The target is an HhH-GPD domain-containing protein from Streptomyces.

Target sequence: MANPWLWDAITTAILRQVVRADQARKLYRAWCRAFGTDVDGPFGELAVAPTHTEVLTLADEEFAGVGAKFHHTALHAAATHYQQHHSTWERMDAAHLVTALTGIPRIGPWTAAAAAADFTGDFSIYPHDDLSVRTWAAQIAPAHPWPDKKDKAFGPLWTGWAGTDRTALHTLTLSTLTWGSHAR

Starting minibinder sequence: FFIIRLIMKLLKRSDGESVISIPFLEILLNIVKLFIKKDKDADDDDDKKTIKEFKKLAKIIEKFIERKQ

Structure prediction before any mutation:
Amino acid sequence: MANPWLWDAITTAILRQVVRADQARKLYRAWCRAFGTDVDGPFGELAVAPTHTEVLTLADEEFAGVGAKFHHTALHAAATHYQQHHSTWERMDAAHLVTALTGIPRIGPWTAAAAAADFTGDFSIYPHDDLSVRTWAAQIAPAHPWPDKKDKAFGPLWTGWAGTDRTALHTLTLSTLTWGSHAR
Amino acid sequence: FFIIRLIMKLLKRSDGESVISIPFLEILLNIVKLFIKKDKDADDDDDKKTIKEFKKLAKIIEKFIERKQ
């Protein structure tokens, strides 16, 4: 389920900051509808996200108008850095891409890892302490004795089930996220 | 369907599946069962074919769990 467009993966990860996954999907759709370009798809018109150059032309009021006022600084910084570095970033593996994206102002390790996983398709580096993974895992298996949120034990539990097998960790994480994206 | 291929690819390589724990397999099984439940309301013939593939995958995962017990 690799996203072939790195800019779209970065945009998606930024818009997920501070919101739940279902709310992030709604924000992303509003973002694309307001500023993106309509293209003909197999099921009718689709709005694709604005390019990094289009983002750099947006006024501050336009960000606020779609509910992306919080995300404005990160999107602008990401667009600026993407313009300079995208060809190099597109050739990186997931781990190197996480490091590179973390260098963008307002982009922390969580957002960088989410974008890198989305673009490369390697979910073994996805931030497994992410609230979305924990929330959906608990919905998937409510009878399982999941650790208390405050113990910070979910990530080690999750990664520990795969041991050293990165493909297994990838499969478990992506399957959980795929269920979460379709359950709503 | 993408998720079916993803899980089957993992299970097919798993001659060395000793690193895959029973709780791991139970999570995968529950995901598959939830997709089966979601698709039961579908009237499309393609959705009925997809449900059959999910049911086959669930049986495969259950067999893996039984082997490790």

Nothing here is measured in the lab: every structure and every change in binding is a model's prediction.

## Candidate 1

The swaps are p.Ile3Thr + p.Ser21Phe + p.Phe35Ile. Binder Ile3, in helix 1, rests against target Ser175 and Thr178, and loop residue Ser21 grazes target Trp161. Binder Phe35, in helix 2, meets target Thr178, Trp179 and His182.

Modeling suggests that the binder loses affinity. No reliable bound structure emerges, so the loss cannot be traced to any one swap. The starting design remains the running best.

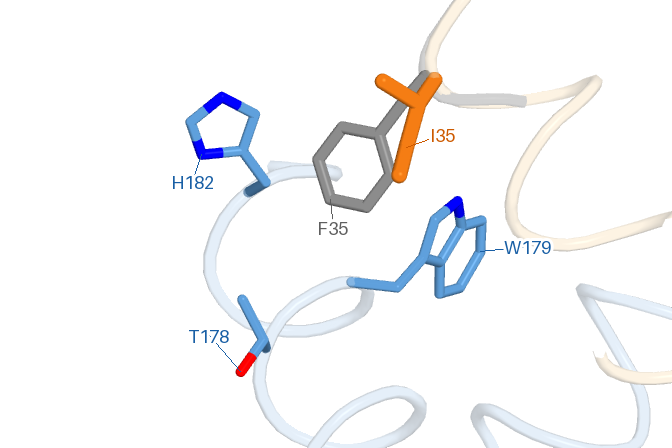
p.Phe35Ile beside target Thr178, Trp179 and His182, with the old side chain gray, the new one orange and target residues blue. These views use one predicted model apiece and draw its polar contacts as dashes; the text goes by what most predictions agree on, which may be fewer bonds.

## Candidate 2

The swap p.Leu10Phe replaces a helix 1 leucine that lies against target Thr167, Ala168 and Thr171.

When it enters the running best, predicted binding holds steady. The ring touches the same residues, so this patch seems to accept either hydrophobic side chain. The swap is not kept.

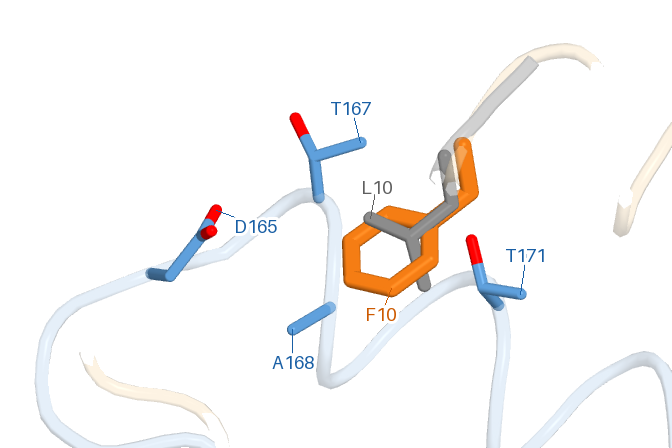
p.Leu10Phe beside target Asp165, Thr167, Ala168 and Thr171.

## Candidate 3

This candidate carries p.Val19Ile + p.Leu34Tyr + p.Lys38Phe. Binder Val19, in the loop, touches target Asp165. In helix 2, Leu34 meets target Ile140 and Trp179, while Lys38 lies along target Trp179 and His182 and hydrogen-bonds to the latter's backbone.

The variant's computed binding parallels the running best. Ile19 still touches Asp165, Tyr34 trades Ile140 for target Ala183, and Phe38 retains only its packing against His182. Gains and losses may cancel, and none of the swaps is kept.

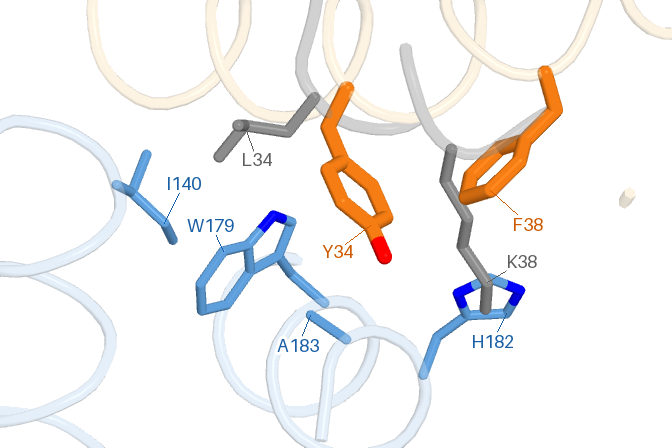
p.Leu34Tyr + p.Lys38Phe beside target Ile140, Trp179, His182 and Ala183.

## Candidate 4

The swap p.Ile27Met falls in helix 2, where the isoleucine contacts target Trp146, Trp161 and Leu172.

The model indicates that the binder gains affinity. Met27 keeps both tryptophans and, in place of Leu172, reaches target Ala137, Ile140 and Trp158. Binder Ser21 also gains a hydrogen bond to the backbone of target Trp161. Methionine is longer and more flexible than isoleucine, which probably lets it fill more of this aromatic pocket. This candidate becomes the running best.

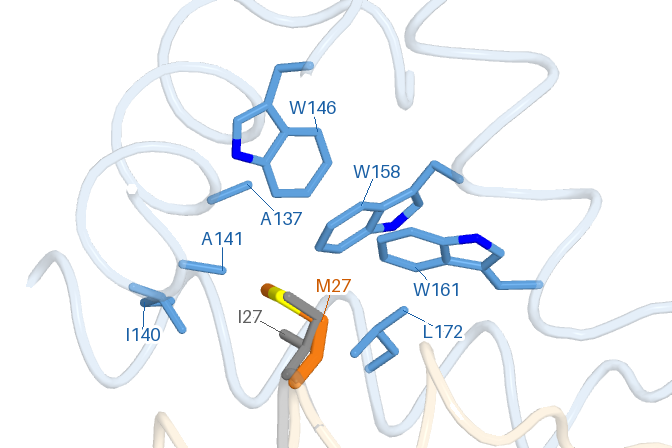
p.Ile27Met among target Ala137, Ile140, Trp146, Trp158, Trp161 and Leu172.

## Candidate 5

The swap p.Val19Ala shortens a loop residue that now only brushes target Trp161, Ala162 and Asp165.

With this change, predicted binding stays level. Ala19 makes no lasting contact, and binder Arg13 exchanges its salt bridge with target Asp165 for a hydrogen bond to target Thr167. The valine apparently contributes little, but the swap is not kept.

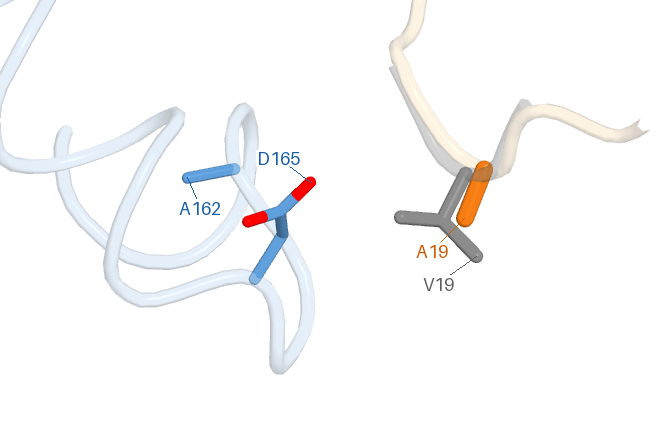
p.Val19Ala near target Ala162 and Asp165.

## Candidate 6

Here the swaps are p.Met27Ile + p.Lys38Arg. Binder Met27 occupies the target's tryptophan pocket, and Lys38 meets target Trp179 and His182, with a hydrogen bond to the His182 backbone.

The variant is predicted to underperform the running best. Ile27 retreats to its original contacts, binder Ser21 loses its hydrogen bond, and Arg38 only skims Trp179 and His182. Undoing the methionine could explain the loss, though arginine may add to it. Both swaps are dropped.

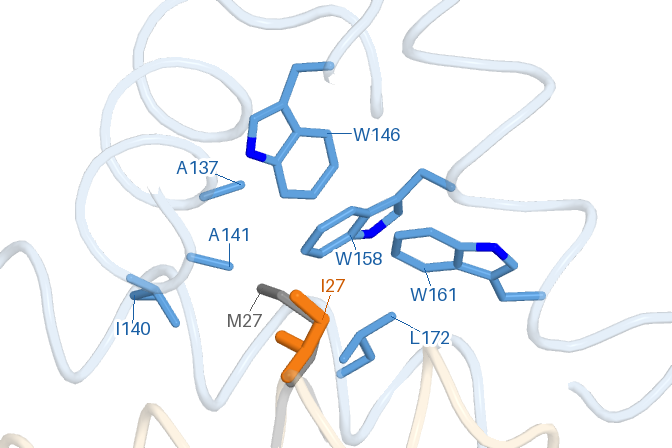
p.Met27Ile among target Ala137, Ile140, Trp146, Trp158, Trp161 and Leu172.

## Candidate 7

This candidate combines p.Ile3Tyr + p.Pro23Asp + p.Met27Val. Binder Ile3 contacts target Ser175 and Thr178, Pro23 in helix 2 leans on target Trp161, and Met27 fills the adjoining pocket.

Modeling suggests a large loss of affinity, and the binder cannot be placed with confidence. Valine may underfill the pocket, aspartate puts a charge by an aromatic ring, and tyrosine may be too bulky. These possibilities cannot be separated, and the running best stands.

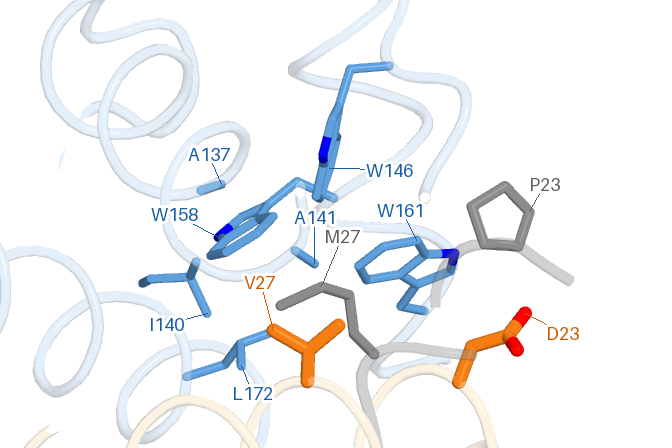
p.Met27Val + p.Pro23Asp by the target pocket that includes Ile140, Trp146, Trp158 and Trp161.

## Candidate 8

The swap p.Leu34Trp enlarges the helix 2 residue that sits against target Ile140 and Trp179.

Once it is introduced, computed binding holds about even. Trp34 leaves Ile140 and lies against target Trp179, His182 and Ala183, while binder Lys38 loses touch with Trp179. The larger ring seems to redistribute contacts without a net benefit, so leucine stays.

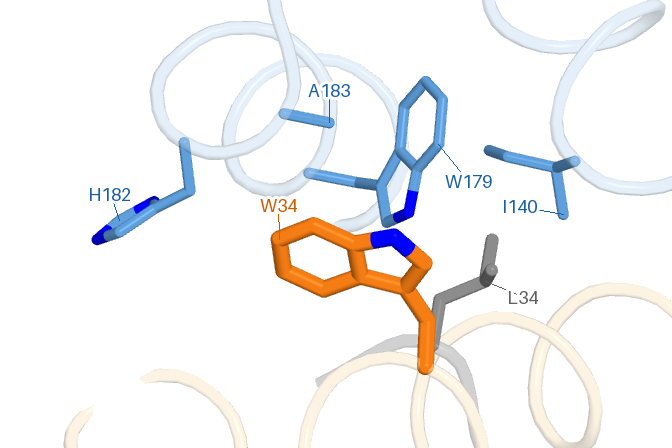
p.Leu34Trp beside target Ile140, Trp179, His182 and Ala183.

## Candidate 9

The swap p.Phe35Lys replaces the helix 2 ring that meets target Thr178, Trp179 and His182.

In the prediction, this variant binds less well than the running best. Lys35 makes only glancing contact with target Trp179 and Ala183, and binder Lys38 also slips off Trp179. A flexible, charged chain is probably a poor substitute for a broad nonpolar face against these rings. Phenylalanine stays.

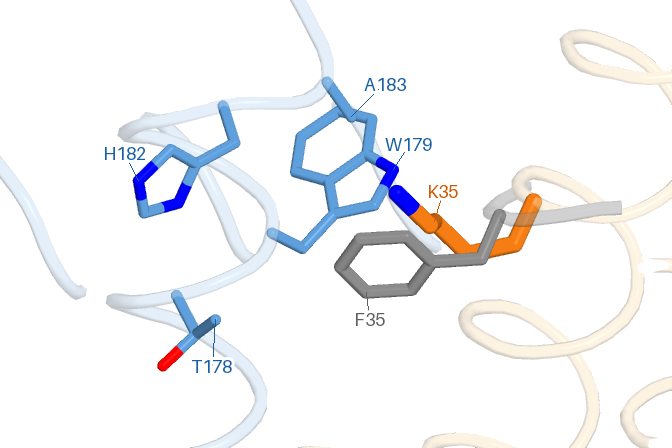
p.Phe35Lys beside target Thr178, Trp179, His182 and Ala183.

## Candidate 10

The swaps are p.Phe2Glu + p.Ser21Met + p.Ile31His. Binder Phe2, in helix 1, touches target Met1 and Leu174, and Ser21 hydrogen-bonds to the target Trp161 backbone. Binder Ile31, in helix 2, contacts target Ile140 and Ser175.

The model points to a steep drop in affinity and yields no trustworthy complex. Two hydrophobic contact residues become polar and a hydrogen-bonding hydroxyl disappears, so any of the three could be responsible. None is kept.

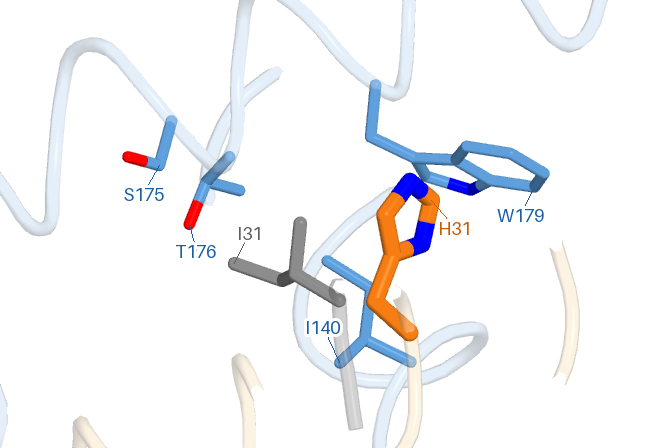
p.Ile31His, overlaid on the earlier design's pose, near target Ile140, Ser175, Thr176 and Trp179.

## Candidate 11

Now p.Ile3Thr is tried alone, at the helix 1 position facing target Ser175 and Thr178.

When it enters the running best, predicted binding declines. Thr3 hardly reaches either residue. Although both target side chains carry hydroxyls, the site seems to favor nonpolar bulk over a shorter polar partner. Isoleucine stays.

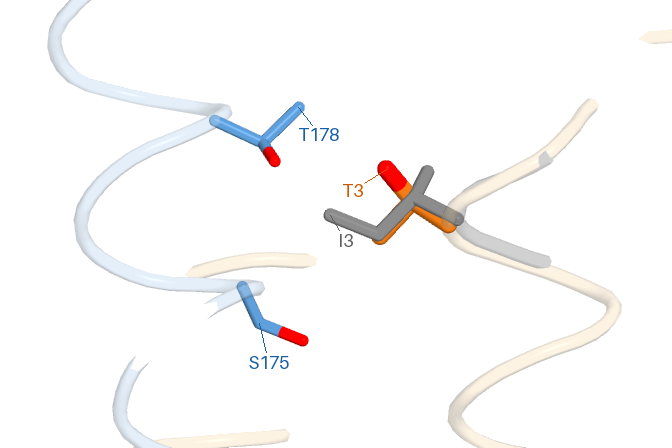
p.Ile3Thr beside target Ser175 and Thr178.

## Candidate 12

This candidate pairs p.Ile3Met + p.Leu34Lys. Binder Ile3 meets target Ser175 and Thr178, and Leu34 meets target Ile140 and Trp179.

Its modeled binding falls short of the running best. Both new residues keep the old partners, and Met3 adds target Leu174, but binder Phe35 loses target His182 and binder Lys38 loses Trp179. A charge beside Ile140 may be costly, or methionine may fit less well than isoleucine. Neither swap is isolated, and neither is kept.

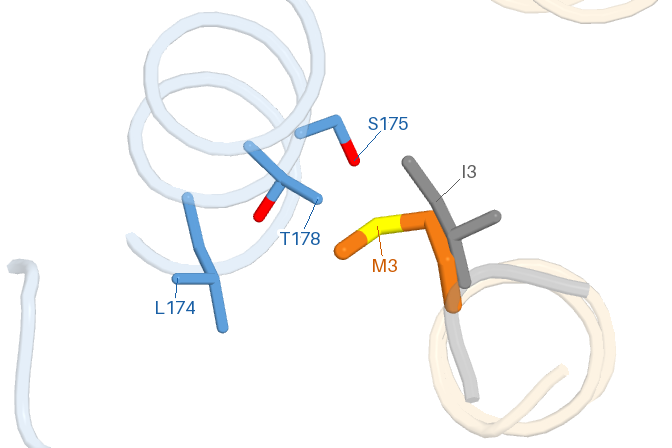
p.Ile3Met beside target Leu174, Ser175 and Thr178.

## Candidate 13

The swap p.Phe35Ser returns to the binder ring that lies against target Thr178, Trp179 and His182.

Modeling suggests that the binder gives up affinity. Ser35 just grazes Trp179, and binder Lys38 again loses that tryptophan. Since serine and lysine both fare worse here, the missing ring is a likelier cause than charge alone. The swap is dropped.

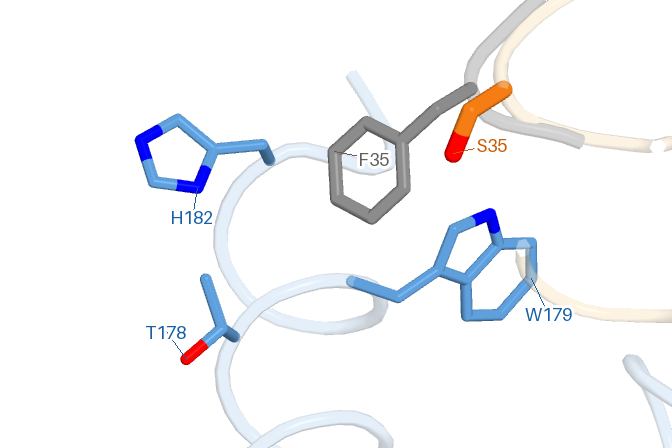
p.Phe35Ser beside target Thr178, Trp179 and His182.

## Candidate 14

The swaps are p.Leu10Phe + p.Phe24Leu. Binder Leu10 contacts target Thr167, Ala168 and Thr171, while Phe24, in helix 2, contacts target Trp161, Ala162, Ala168 and Leu172.

With both introduced, predicted binding improves greatly. Each position keeps its partners, binder Leu28 shifts from target Leu172 to Thr171, and binder Arg13 loses its salt bridge, so the contacts do not explain the gain. Both positions border target Ala168, and a ring growing at one may fit better when the other shrinks. Phe10 alone made little difference in the starting design, but Leu24 is never tried alone, so the credit goes to the pair. This candidate becomes the running best.

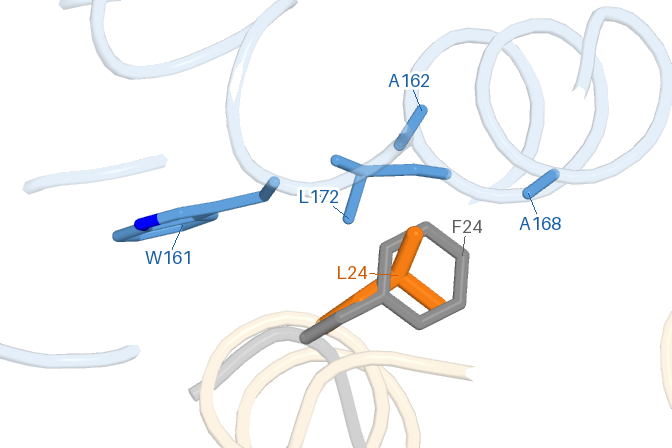
p.Phe24Leu among target Trp161, Ala162, Ala168 and Leu172.

## Candidate 15

This candidate carries p.Phe1Ser + p.Ile20Val + p.Phe64Gln. Binder Phe1 brushes target His182, while Ile20 in the loop and Phe64 in helix 3 make no persistent target contact.

The variant is predicted to outperform the running best. Ser1 and Gln64 stay clear of the target, but Val20 settles against target Asp165 and Ala168. Binder Ser21 adds a backbone-to-backbone hydrogen bond with target Trp161, and binder Arg13 regains its salt bridge to Asp165, though binder Asn30 loses a hydrogen bond to target Ile140. A better-seated loop is a plausible cause, but no swap is isolated. All three are kept.

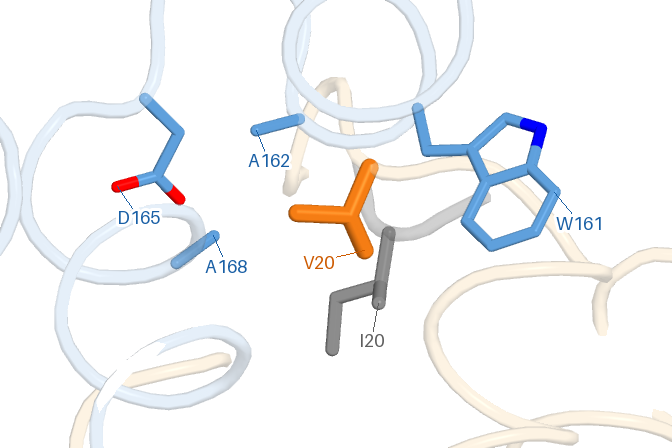
p.Ile20Val near target Trp161, Ala162, Asp165 and Ala168.

## What the predictions favor

Candidate 15 is the best design overall, with a confidently modeled interface and far better predicted binding than the start. It carries p.Phe1Ser + p.Leu10Phe + p.Ile20Val + p.Phe24Leu + p.Ile27Met + p.Phe64Gln.

Final sequence: SFIIRLIMKFLKRSDGESVVSIPLLEMLLNIVKLFIKKDKDADDDDDKKTIKEFKKLAKIIEKQIERKQ

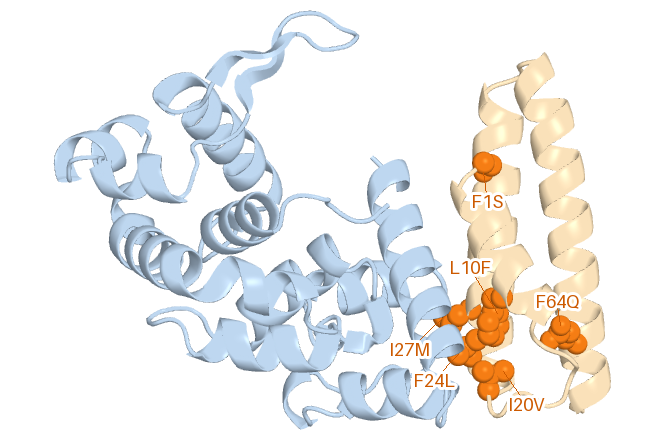
The final complex, with the target pale blue, the binder pale orange and side chains that differ from the start as orange spheres.

The predictions favor a largely hydrophobic face formed by binder helices 1 and 2. Position 27 does best with a long, flexible methionine in the pocket of target Trp146, Trp158 and Trp161. Position 35 favors an aromatic ring against target Trp179 and His182, and position 3 an isoleucine against target Ser175 and Thr178. Around target Ala168, the preferred pairing is Phe10 with Leu24.

Binder Phe2, Leu6, Pro23 and Ile31 extend this face, though their individual roles are untested. The best model also has Val20 seated on the target, Ser21 hydrogen-bonded to target Trp161, Arg13 paired with target Asp165, and Lys38 bonded to the backbone of target His182.

Binder positions 19 and 34 tolerate some change, and extra bulk there brings no predicted gain. The predictions argue against polar or charged replacements on the hydrophobic face, especially at 3 and 35, and against shorter, branched side chains at 27.